User: How can a helical binder cover a face where greasy strand side chains lie among serine hydroxyls and backbone groups that need hydrogen bonds? The target is a DUF503 domain-containing protein from Myxococcia.

Target: MIVGVLRVSLLCPEGDSLKGKRKIVQKIKERVRSKFNASVAEVGDNELWQRITLGISVVGNESPFVNSQLDRILDFIDQLYLARILDHAIELIPFGDGFDDDLGDPEW

Starting minibinder: DDDEAELIEQQKQQADTMFDIVSAFKRRAKRRLARDPDDEEARRQLRILNFIQQMLNNAMDDLDELEEEAEDERRRRRRRRRRRRR

Predicted structure:
Amino acid sequence: MIVGVLRVSLLCPEGDSLKGKRKIVQKIKERVRSKFNASVAEVGDNELWQRITLGISVVGNESPFVNSQLDRILDFIDQLYLARILDHAIELIPFGDGFDDDLGDPEW
Amino acid sequence: DDDEAELIEQQKQQADTMFDIVSAFKRRAKRRLARDPDDEEARRQLRILNFIQQMLNNAMDDLDELEEEAEDERRRRRRRRRRRRR
Repeated sequence: MIVGVLRVSLLCPEGDSLKGKRKIVQKIKERVRSKFNASVAEVGDNELWQRITLGISVVGNESPFVNSQLDRILDFIDQLYLARILDHAIELIPFGDGFDDDLGDPEW
Repeated sequence: DDDEAELIEQQKQQADTMFDIVSAFKRRAKRRLARDPDDEEARRQLRILNFIQQMLNNAMDDLDELEEEAEDERRRRRRRRRRRRR
């Protein structure tokens, strides 16, 4: 089992008010939730009104699948043309690294 | 509208399931750090897992608010229909 997370930073294209930013953020979250089996939320304290930081998480059995889903979500957000992607990071965390429970001496 | 409420409930269930999974991953990372406090990978994983839990809390708050808004809209529609039948 693999947990994957995508953190994406976006810039609001118009530099509008805080109300305009919130509307854009809400629309992106709504579109992602309706298309993908993923949890999505705004995260972090952004000092700049034009900045949006989203967290997206997925779970799957295999790393290639989890990576592919996060890449598809990133591309989907980009193609909405609601905000400009500045940066992103993808991290995968395996549950059993295969290390912890097998680290001790082998059974004799 | 009823479909929208069902979709929101499914999304809340997914978030709850993810929270349980993340909690199990955190317990494992904490055990690794207890065995080896210099395990930088386990420390990195724990930071990411804490971030995911914060994100899931925010997602649940969002979904709770959407659920309330959908319920309020249904009540307004029912009041408007009853006014028209006078």

Reply: It has to bury nonpolar surface without stranding polar groups. All structures and binding outcomes here are computed, and none comes from an assay. Each mutant is compared with the template, the best design so far.

User: Does the M18S mutant lose or gain affinity relative to the template?

Reply: It is predicted to lose a great deal. Met18, in binder helix 1, rests on target Ser57, Val58 and Val59. Serine only grazes Val59, probably leaving a gap. Binder Arg28 also loses its salt bridge to target Asp101.

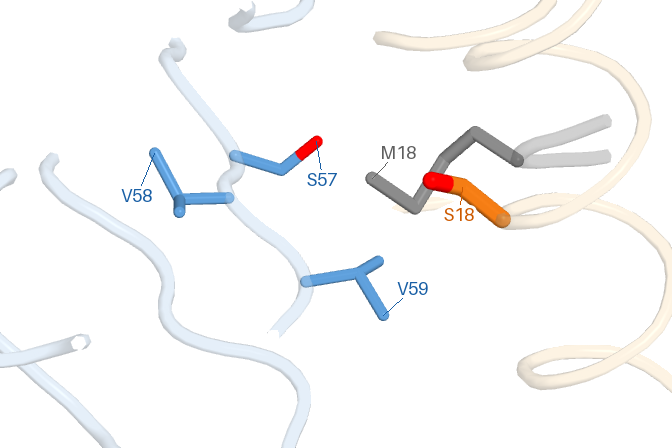
M18S near target Ser57, Val58 and Val59, with the old side chain gray, the new orange and target residues blue. In every panel, a dashed line is a polar contact in that particular model; the discussion ignores those that don't recur across predictions.

User: In what direction, if any, would M18Q move binding?

Reply: Upward, by prediction. Gln18 still meets target Val59 and hydrogen-bonds to Ser39, Ser57 and the Ser57 backbone. Binder Gln14 also gains a hydrogen bond to the target's Ala38 backbone. Glutamine seems to combine methionine's reach, which serine lacks, with an amide suited to those hydroxyls. This becomes the template.

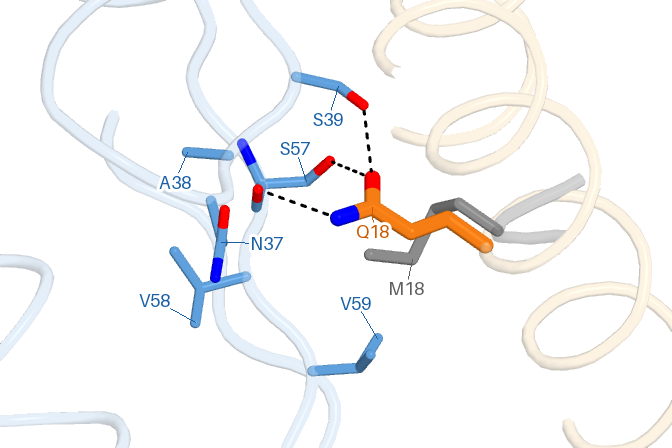
M18Q near target Ser39, Ser57 and Val59.

User: Tell me whether R28K affects binding.

Reply: It doesn't appear to in the model. Arg28, in helix 1, lies against target Phe95, hydrogen-bonds to its backbone and pairs with Asp101. Lysine simply leans on Phe95 and Gly96, suggesting those polar links add little. The template keeps arginine.

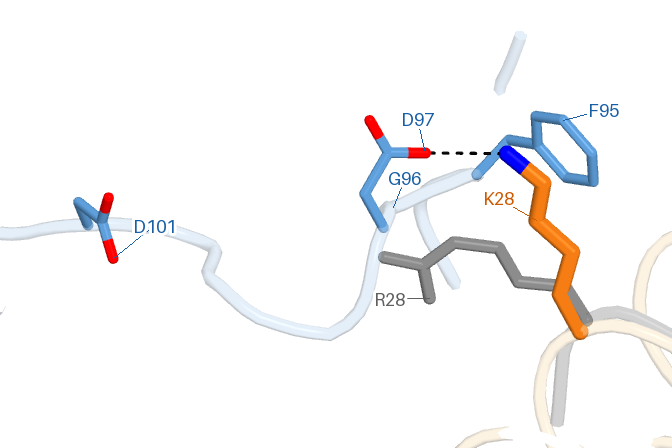
R28K near target Phe95, Gly96 and Asp101.

User: If the I52V mutant were built, would it beat the template?

Reply: Probably not; they're predicted to be even. At this helix 2 position both side chains touch target Val5, so the extra methyl group looks dispensable. Isoleucine stays.

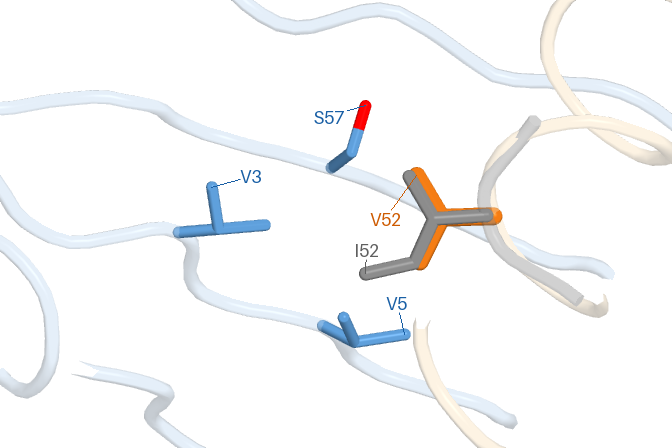
I52V near target Val3, Val5 and Ser57.

User: Does L56K weaken the interaction?

Reply: Yes, it is predicted to weaken it sharply. Leu56, in helix 2, only brushes target Ser39 and Ser57. The lysine mutant cannot be placed reliably on the target, so its contacts offer no explanation.

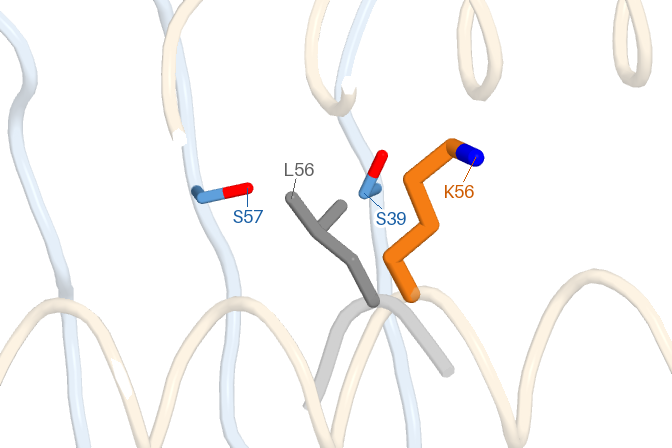
L56K near target Ser39 and Ser57.

User: Does I52F reduce the binder's affinity?

Reply: Yes, predicted affinity falls. The ring reaches beyond target Val5 to Val3, Ser57 and Ile93, but binder Gln14 and Gln18 lose their hydrogen bonds to the target backbone. Since valine is tolerated, the likely trouble is bulk that nudges helix 1 out of place.

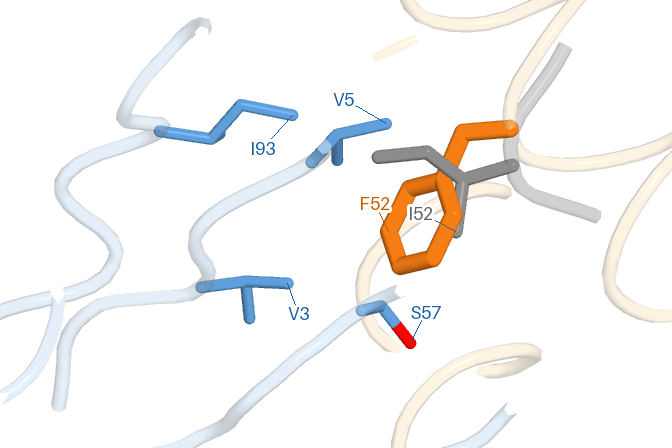
I52F near target Val3, Val5, Ser57 and Ile93.

User: Does the L56I mutant lose or gain affinity?

Reply: It loses heavily in the prediction. Isoleucine skims target Ser39 and Ser57 as leucine does, yet binder Gln14 and Asn58 lose hydrogen bonds to the target backbone, and binder Met55 leaves target Val40. Branching nearer the backbone may disturb how the helices sit.

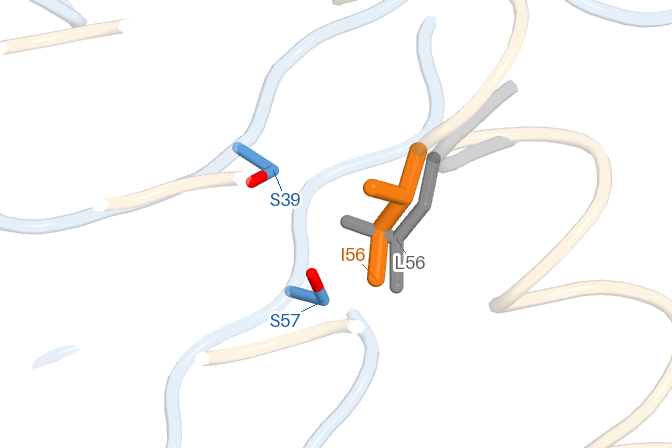
L56I near target Ser39 and Ser57.

User: Which way, if any, would F25A move binding?

Reply: Neither; predicted binding stays put. Phe25, in helix 1, covers target Met1, Val3, Ile93, Pro94 and Phe95, whereas alanine scarcely reaches Phe95. New contacts, from binder Gln11 to the target's Ala38 backbone and binder Phe51 to target Gly55, may compensate. The change is not carried forward.

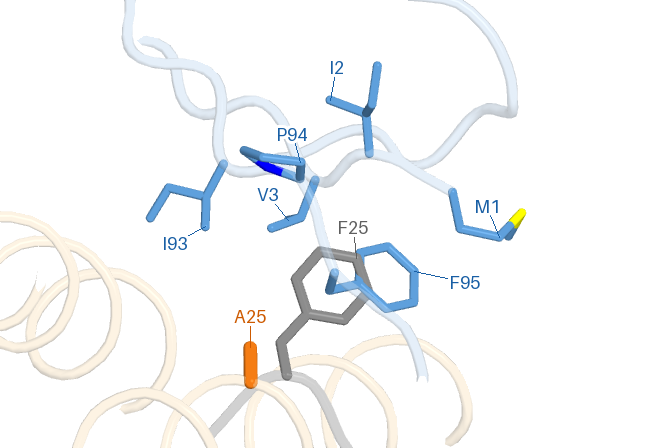
F25A near target Met1, Val3, Ile93, Pro94 and Phe95.

User: Tell me whether E6A affects binding.

Reply: It isn't predicted to. Neither glutamate nor alanine makes lasting contact with the target from this spot early in helix 1. Glu6 stays.

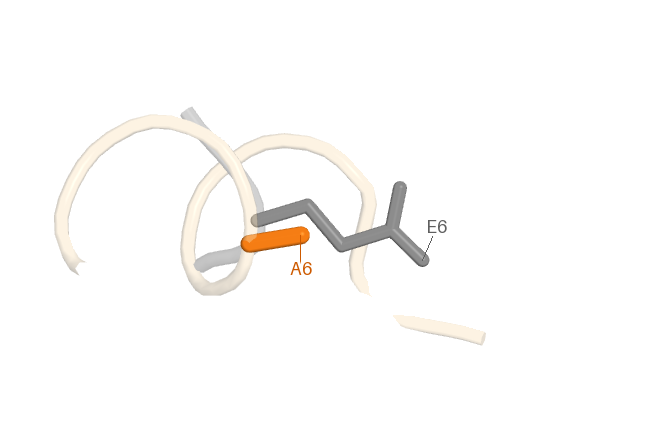
E6A, with no target residue close enough to draw.

User: If built, would the F25E mutant bind better than the template?

Reply: Probably not; it's expected to fall short. Of the ring's target partners, glutamate keeps only Phe95. Binder Gln11 and Gln14 gain hydrogen bonds, but Gln18 loses its bond to the target's Ser57 backbone. Because alanine is tolerated, the cost probably comes from putting charge against a nonpolar patch.

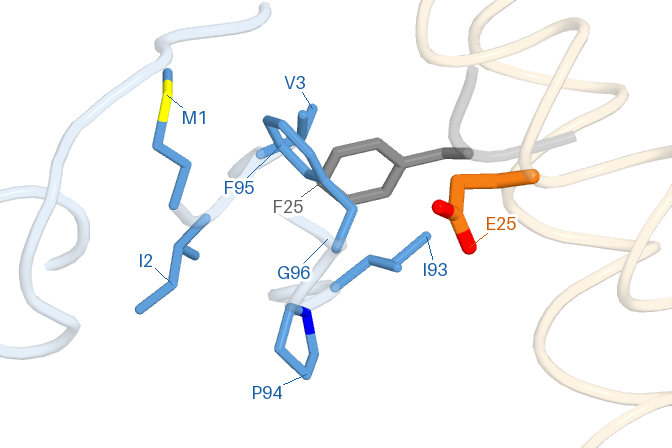
F25E near target Met1, Val3, Ile93 and Phe95.

User: Does L56F weaken the interaction?

Reply: Yes, the computed interaction is far weaker. Leucine lightly touches target Ser39 and Ser57, while phenylalanine yields no trustworthy arrangement of the complex. The ring may be too large, though no contacts can confirm that.

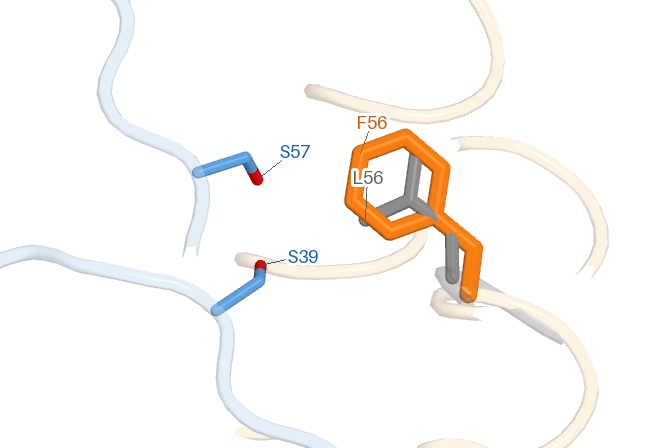
L56F near target Ser39 and Ser57.

User: Does Q14I reduce affinity?

Reply: No, it raises predicted affinity. In helix 1, Ile14 sits against target Asn37 and Ala38 as glutamine does, but cannot hydrogen-bond to the Ala38 backbone. Binder Gln11 takes over that bond, and binder Leu7 settles onto target Ser34. The gain plausibly comes from nonpolar packing with the backbone still satisfied. Q14I joins M18Q in the template.

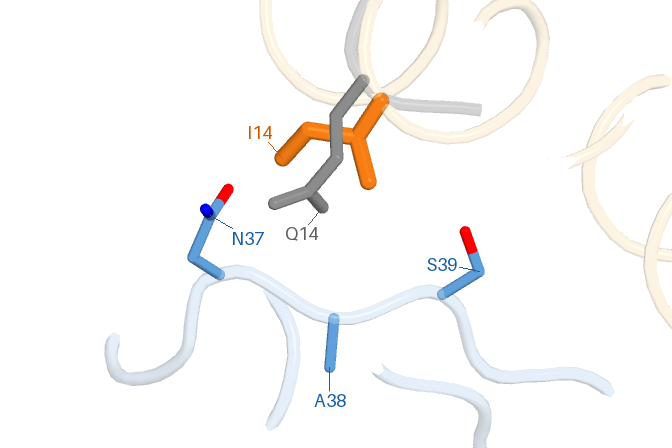
Q14I near target Asn37, Ala38 and Ser39.

User: Does the R82L mutant lose or gain affinity?

Reply: Neither, by prediction. Position 82 lies in the arginine-rich end of helix 2, where neither side chain steadily engages the target. Arginine stays.

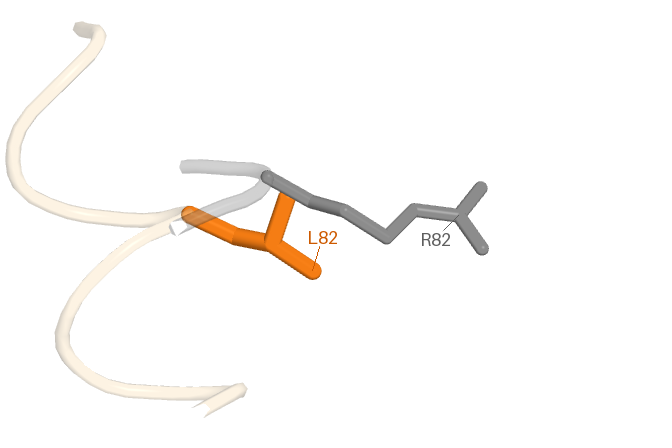
R82L, with no target residue close enough to draw.

User: In what direction, if any, would L56S move binding?

Reply: Downward in the model, though less steeply than the other changes here. Serine gives up leucine's faint contact with target Ser39 and Ser57. Binder Gln18 and Met55 both lose hold of target Ser39, although binder Ile14 now touches it. With small, charged, aromatic and differently branched replacements all faring worse, leucine's shape may support the binder's own packing.

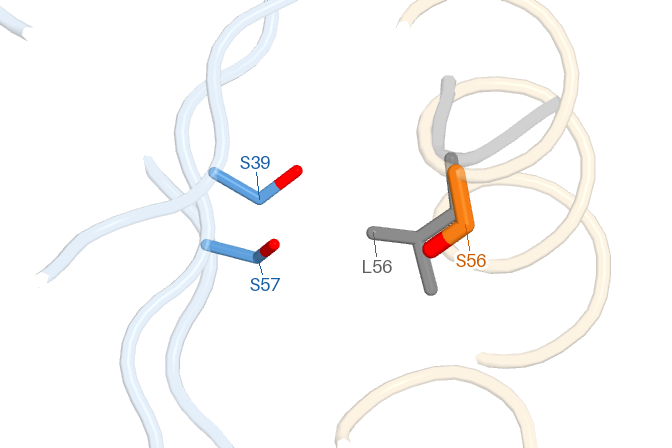
L56S near target Ser39 and Ser57.

User: Tell me whether Q45S affects binding.

Reply: It doesn't appear to in the prediction. Serine, like glutamine, meets target Ile93 from helix 2. A salt bridge forms between binder Arg28 and target Asp101 without evident benefit, and the template is unchanged.

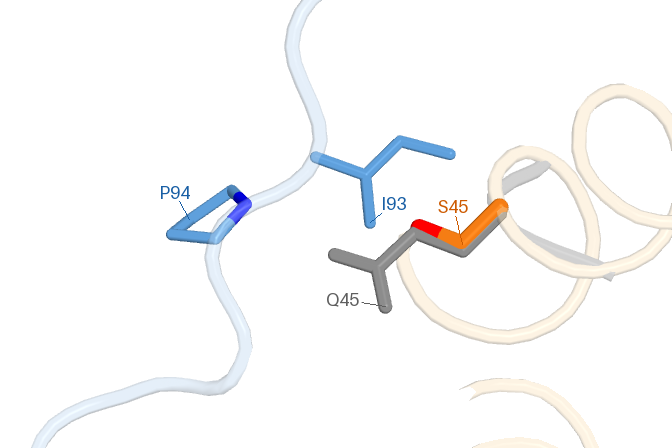
Q45S near target Ile93 and Pro94.

User: Assuming the R28H mutant were built, would it beat the template?

Reply: Probably not; their modelled binding is about even. In this template Arg28 lies against target Phe95 and Gly96, and histidine keeps only Phe95. As with lysine, the position seems permissive. Arginine stays.

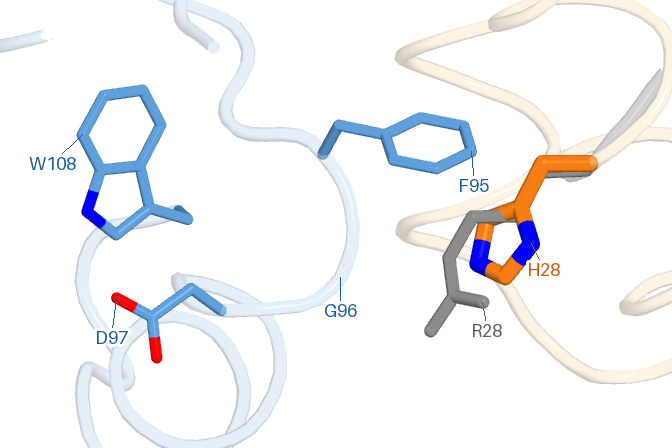
R28H near target Phe95 and Gly96.

User: Which design comes out best, and what does this target want?

Reply: The design carrying Q14I and M18Q, which is predicted to bind far better than the start.

Final sequence: DDDEAELIEQQKQIADTQFDIVSAFKRRAKRRLARDPDDEEARRQLRILNFIQQMLNNAMDDLDELEEEAEDERRRRRRRRRRRRR

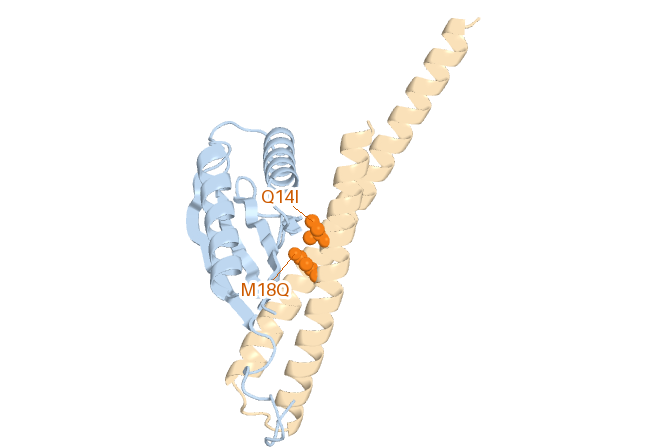
The final complex, with the target pale blue, the binder pale orange and the changed side chains, Ile14 and Gln18, as orange spheres.

The predictions favor nonpolar cover for the target's strands, with polar partners placed where its hydroxyls and backbone need them. On binder helix 1, that means glutamine at 18, long enough to hydrogen-bond to target Ser39 and Ser57. It also means isoleucine at 14 against target Asn37 and Ala38, with binder Gln11 bonding to the backbone there.

On helix 2, they favor a modest aliphatic side chain at 52, isoleucine or valine, over target Val5. They also favor keeping leucine at 56, however little it touches the target.

Binder Ile21, Ile48, Leu49, Phe51 and Met55 supply further nonpolar packing. Binder Arg44 pairs with target Glu91, and binder Asp62 with target Lys29 and Arg33. None of these is varied, so their value is inferred from contacts alone.

Binder positions 6, 28, 45 and 82 tolerate the changes tried, and 25 accepts alanine. The predictions disfavor serine at 18, an aromatic ring at 52, negative charge at 25 and every replacement tried at 56. Extra contact alone is a poor guide, since a change can add packing in one place while costing hydrogen bonds in another.